# Nanobody variants against gacW

The target is Rho GTPase-activating protein gacW from Dictyostelium discoideum.

Target sequence: VTLTDKAQINASTIELPPLVSRSIDLLMEQGISSVGIFRTCASATALKKIKTRFEAGEDIDLKAENVDVDTVAGVLKSYFRELPNPIFPENLHEYFFQAMRQSSNEEIIQSLKDIIDQLSPLECKMIKKLFHLLHLISLEKDVNMMSPENIAICWAPTFFRSFASELLPINSFMIVNYFDIF

Starting nanobody sequence: QVQLVESGGGLVQPGGSLRLSCAASGFTFSSYAMTWVRQAPGKGPEWIAVITSGGSTFRDDSTKGRFTISRDNAKNTLYLQMTSLKPEDTALYYCAKGLWWQSEDYRGPGTQVTVSS

Here is the predicted structure of the unmutated complex.
Amino acid sequence: VTLTDKAQINASTIELPPLVSRSIDLLMEQGISSVGIFRTCASATALKKIKTRFEAGEDIDLKAENVDVDTVAGVLKSYFRELPNPIFPENLHEYFFQAMRQSSNEEIIQSLKDIIDQLSPLECKMIKKLFHLLHLISLEKDVNMMSPENIAICWAPTFFRSFASELLPINSFMIVNYFDIF
Amino acid sequence: QVQLVESGGGLVQPGGSLRLSCAASGFTFSSYAMTWVRQAPGKGPEWIAVITSGGSTFRDDSTKGRFTISRDNAKNTLYLQMTSLKPEDTALYYCAKGLWWQSEDYRGPGTQVTVSS
């Protein structure tokens, strides 16, 4: 077993927070066809009840409790919004602007890969799983009514905070080109 | 202090039209994207249209062709022109600063639109 093999094994054993993994898994199974996913929100009461249970340490079986898709979507987005440090750290936001200014798609993709490589192993695993979900949703836009641009509107404030509006095009690009970037 | 005040709601028959307005103050209106959001009774909020500071617009597909977002930066005012209204459009309509439409801190108190047959 080489050092590279050990590093790969360690990365494969990184456990995502149950809220993240359970939410994304449920949404991949039941959310892809949901009209307006991430654009329509569950009631504040429903969202707060589920969030409070996760915050108290409960590992909720979302499927067994038949938690509706919009509540699960809201919980997932709230998790990333409430992180003490944004999933894309503020010091990387200038690099996203630089990526947007590249002249070819291949150069933009390489710039984005370089940015993703700066994330911790846990952050990278979370972002790869999340953007896989977002990509799958975008492929079914004729059913769920969520174009890559609409998905980017829903997620950009969470990813880019104060620069959300300016970075909508790169956010949309990352959703569309998931397999080339991640 | 961000202040957003919606107006123009009311009772209208199916097929009717309304124009909503949102008067903004307490921030540099022309520098921010603006969002229209609605919330039907017993449901969570849903964004319906966004206009960027540069004037690009994004709309949800369910209201596509019926709702038009616009802005007048000289008057610090956001607009939503609604046509061909349906009973399912009945909701409280808010404007929101930027793309933070889920946060009550960035929304106004709303204006009620009721479409009754």

All structures and binding effects described here were computed rather than measured.

## CDR2 and the CDR3 loop

The first variant combined V50→Y and F58→T in the binder's CDR2, and there was reason to expect far weaker binding. In the starting design, the initial parent, V50 rested on target I153, while F58 lay across the target's helical residues E149, I153 and L168. The variant could not be placed reliably on the target. Crowding at position 50 and loss of the ring at 58 were both plausible causes, but they could not be separated.

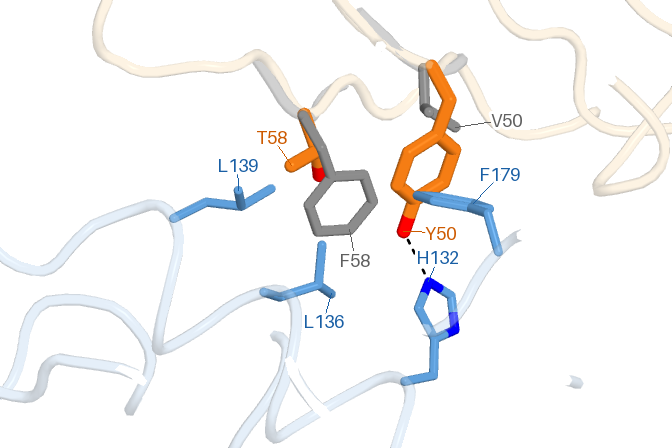
V50→Y and F58→T, with the old binder laid onto the new pose, old side chains in gray, new ones in orange, and target H132, L136, L139 and F179 in blue. Only one of the repeated predictions is pictured each time, with dashes for its possible hydrogen bonds; the discussion ignores those that don't recur across predictions.

Together, W100→T and Q102→Y in CDR3 appeared to have no real effect on predicted binding. Binder W100 had leaned on target P157, which the smaller threonine only grazed. Binder Q102 had touched target C41 and hydrogen-bonded to K77 and R81, whereas tyrosine simply lay against R81. Between them, binder W101 left target R39 and picked up I153 and C154. Gains and losses may have cancelled, and neither mutation was kept.

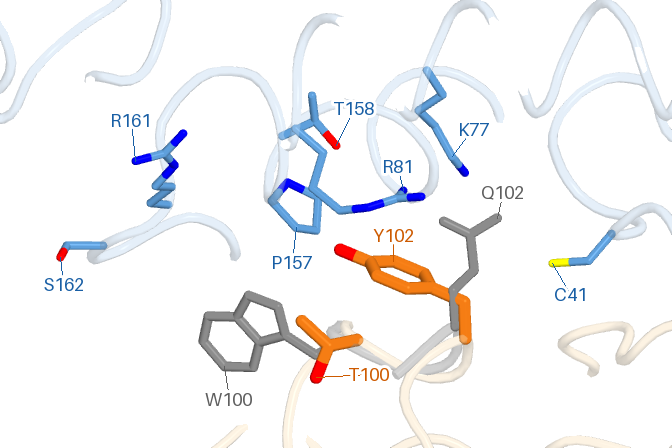
W100→T and Q102→Y, with target residues including C41, K77, R81 and P157.

With F58→Y alone, binding was predicted to be comparable, and the parent stayed. Tyrosine covered target E149, I153 and L168 as phenylalanine had, suggesting that the ring did the work and the hydroxyl added little. Elsewhere, packing shifted toward target F163 and S165 with no net benefit.

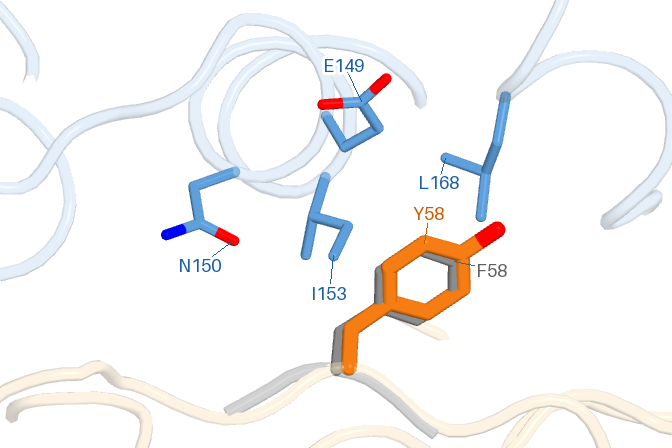
F58→Y, with target E149, N150, I153 and L168.

## CDR3 at the basic patch and P157

When F58→Y was paired with S103→Y, there was reason to expect stronger binding. Binder position 58 again kept its neighbours. Binder S103 had made no lasting contact, but tyrosine reached target R81, packing against it and forming a hydrogen bond. A phenol suits arginine, offering both a flat face and a polar oxygen. Since F58→Y alone had been neutral, the gain probably came from Y103, even though binder Q102 lost its hydrogen bond to target K77. Both mutations went into the new parent.

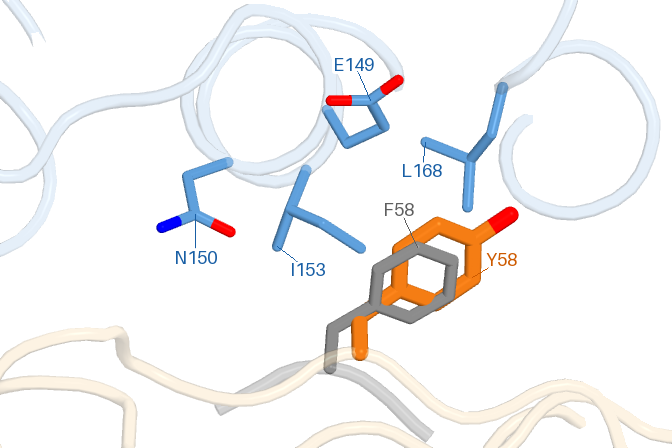
The F58→Y site of this variant, with target E149, N150, I153 and L168.

Q102→E appeared to improve modelled binding. The parent's glutamine sat against target C41, and glutamate kept that contact while forming salt bridges with target K77 and R81. Binder W101 also regained target R39. Glutamine and glutamate are nearly the same shape, so the likeliest explanation was the negative charge now facing a basic patch. The mutation was carried forward.

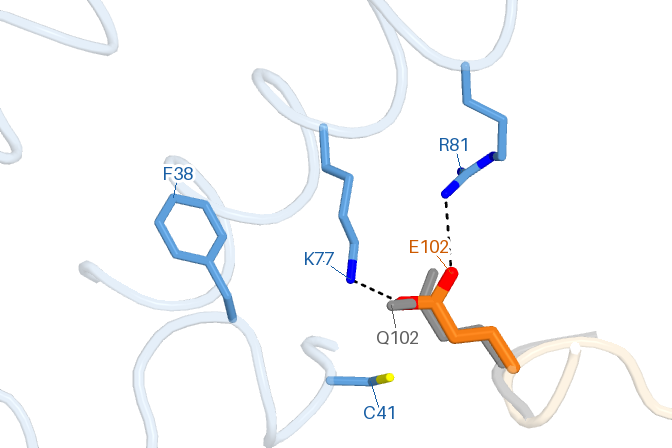
Q102→E, with target F38, C41, K77 and R81.

With W100→E, binding was expected to be comparable to the parent's. The binder exchanged tryptophan's packing on target P157 for a salt bridge to R81, and its neighbouring W101 moved from target R39 and C41 to I153 and C154. Another acid near R81 perhaps only repaid the lost packing. The parent kept W100.

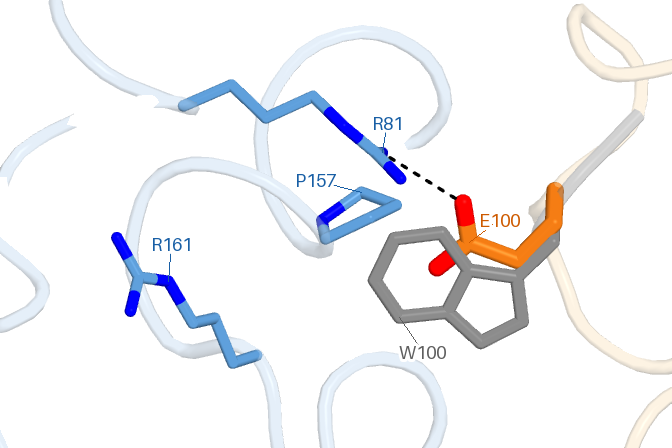
W100→E, with target R81, P157 and R161.

There was reason to expect that W100→F made binding neither stronger nor weaker. Phenylalanine lay on target P157 as tryptophan had, so the smaller ring seemed sufficient to cover the proline. A backbone hydrogen bond appeared between binder G44 and target C41 without evident advantage, and the mutation was not retained.

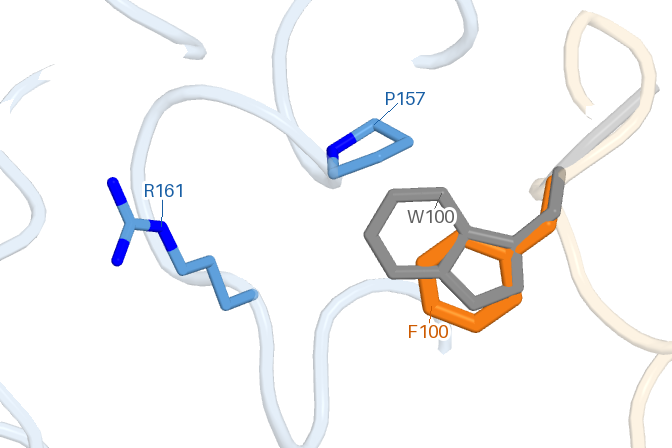
W100→F, with target P157 and R161.

## The helical surface around I153 and L168

Y58→R appeared to impair predicted binding severely. The parent's tyrosine had spanned target E149, I153 and L168, and with arginine no trustworthy arrangement of the complex emerged. Although E149 offered an opposite charge, I153 and L168 are hydrophobic, and a flexible cation was presumably a poor substitute for a ring. That reading also fitted the equivalence of phenylalanine and tyrosine and the poor showing of the variant containing T58. Y58 stayed.

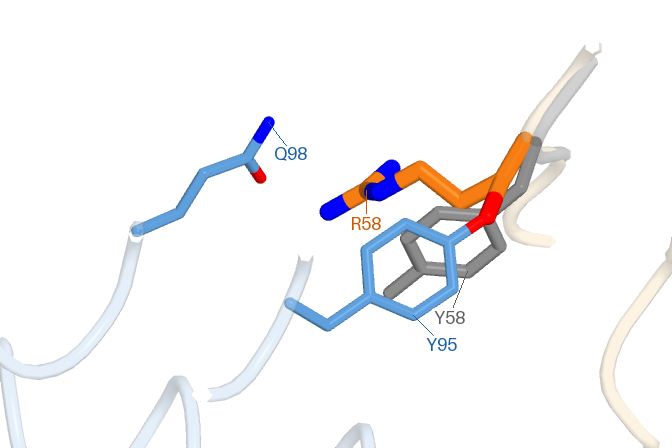
Y58→R, with the old binder laid onto the new pose and target Y95 and Q98 drawn.

With L99→F in CDR3, binding was predicted to be poorer. Leucine had nestled among target P157, A164, S165 and L168. Phenylalanine kept most of these but touched I153 in place of L168, and binder E46 lost target T40. New contacts elsewhere, including binder T52 with target S165, did not compensate. The branched leucine may have matched this surface better than a flat ring, and it was retained.

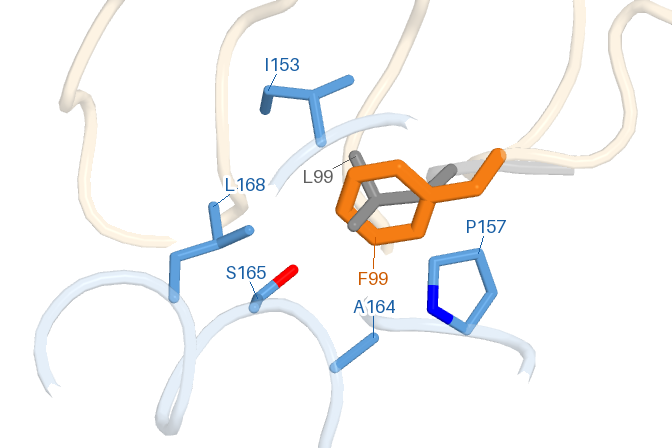
L99→F, with target I153, P157, A164, S165 and L168.

## CDR3 between K77 and the R161 loop

There was reason to expect that E102→Y made binding far weaker. The mutation removed the carboxylate that paired with target K77 and R81, and the resulting pose was too uncertain to interpret. Tyrosine had been tolerated here earlier, alongside W100→T, but it had then replaced a neutral glutamine in a different parent. This time there were salt bridges to lose, which probably contributed to the difference. The parent was unchanged.

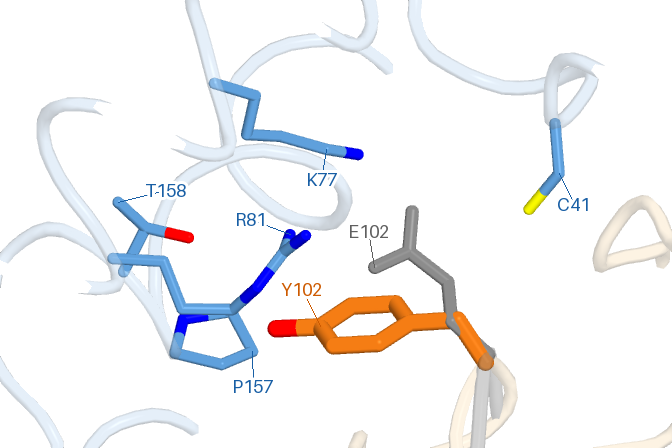
E102→Y, with target C41, K77, R81, P157 and T158.

W100→Y appeared to improve computed binding slightly. Where tryptophan had rested only on target P157, tyrosine also reached R161 and A164 and hydrogen-bonded to the R161 backbone. Since phenylalanine had brought no gain, the hydroxyl was the likely source. Losses nearby, including the hydrogen bond from binder Y103 to target R81, may have kept the benefit small. This variant became the parent.

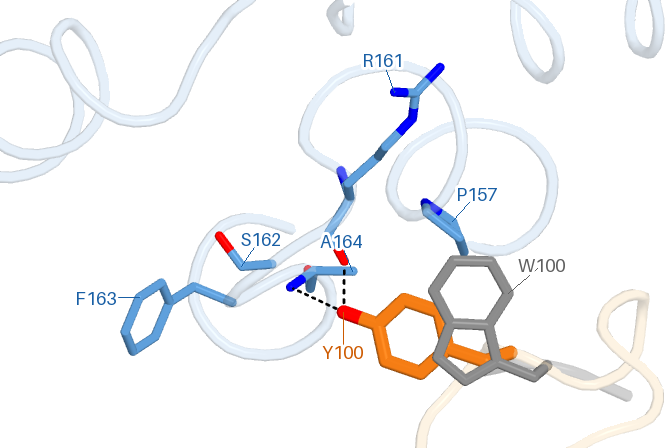
W100→Y, with target P157, R161, S162, F163 and A164.

With E102→W, binding was expected to be much poorer. Tryptophan lay against target R81 and P157, but the salt bridges to K77 and R81 were gone, as was the backbone hydrogen bond from binder W47 to target R39. New hydrogen bonds from binder R59 and D61 to target N150 and S147, respectively, did not rescue it. As with tyrosine, aromatic bulk seemed unable to replace the charge, and E102 stayed.

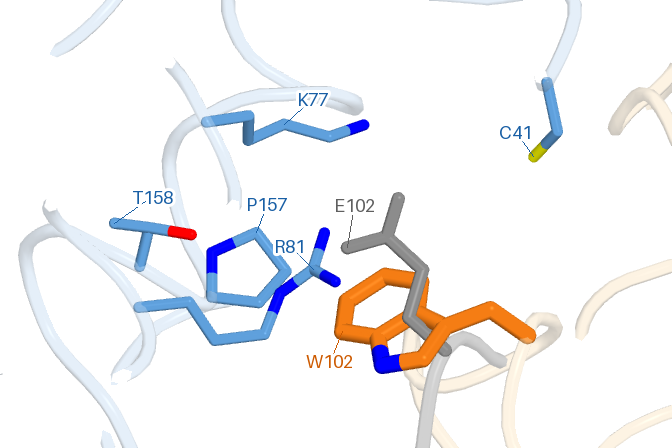
E102→W, with target C41, K77, R81, P157 and T158.

There was reason to expect that Y103→E left binding about as strong as before. Tyrosine had packed against target R81, which glutamate hardly reached, and no salt bridge formed. Meanwhile, binder W101 recovered target R39 and binder E102 recovered target C41. These may have offset the loss, though the contacts did not fully explain why a previously helpful tyrosine was now replaceable. The parent kept Y103.

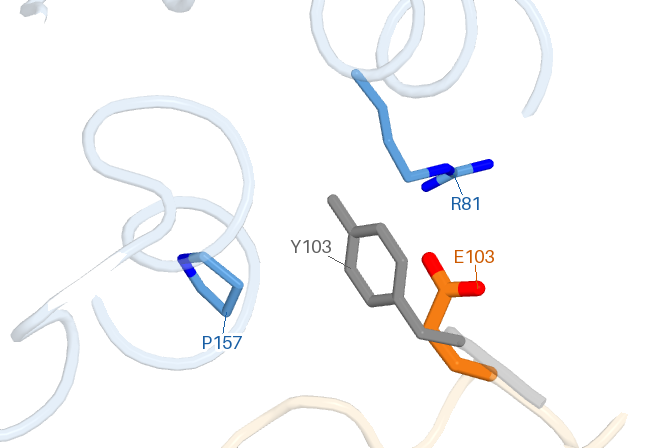
Y103→E, with target R81 and P157.

## The surface between P157 and L168

L99→W appeared to impair modelled binding greatly. Like phenylalanine, tryptophan retained target P157, A164 and S165 but traded L168 for I153. This time binder V50 also lost I153, and binder Y58 lost target E149, as though the indole had intruded on the surface used by CDR2. The penalty grew with side-chain size, consistent with limited room, and the mutation was dropped.

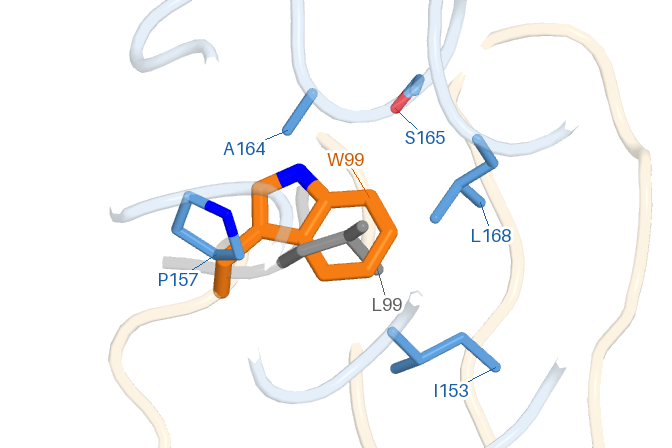
L99→W, with target I153, P157, A164, S165 and L168.

## The interface as a whole

The best design carried F58→Y, W100→Y, Q102→E and S103→Y. It was predicted to bind far better than the starting nanobody, with moderate confidence in the modelled interface.

Final sequence: QVQLVESGGGLVQPGGSLRLSCAASGFTFSSYAMTWVRQAPGKGPEWIAVITSGGSTYRDDSTKGRFTISRDNAKNTLYLQMTSLKPEDTALYYCAKGLYWEYEDYRGPGTQVTVSS

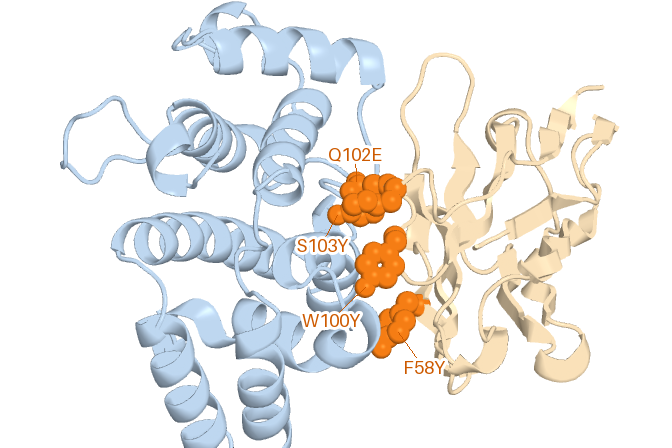
The whole final complex, with the target in pale blue, the binder in pale orange and the side chains that differ from the start as orange spheres.

Part of this interface came from the binder's framework. G44 and P45 made backbone hydrogen bonds with target C41, E46 and D60 formed salt bridges with target R39, and W47 lay against target R39, N150, I153 and C154. These positions were never mutated, nor was binder W101 beside target C41, so their importance was inferred from contacts alone.

Among the binder positions that were varied, the predictions favored glutamate at 102 facing target K77 and R81, leucine at 99 between target P157 and L168, and phenylalanine or tyrosine at 58 over target I153 and L168. Position 100 was tolerant, with a slight preference for a tyrosine that reached the target's R161 backbone. At 103, tyrosine beside target R81 was preferred to serine, although glutamate did about as well in a later parent. The predictions argued against aromatic replacements for E102, large rings at 99, arginine at 58, and the combination of tyrosine at 50 with threonine at 58.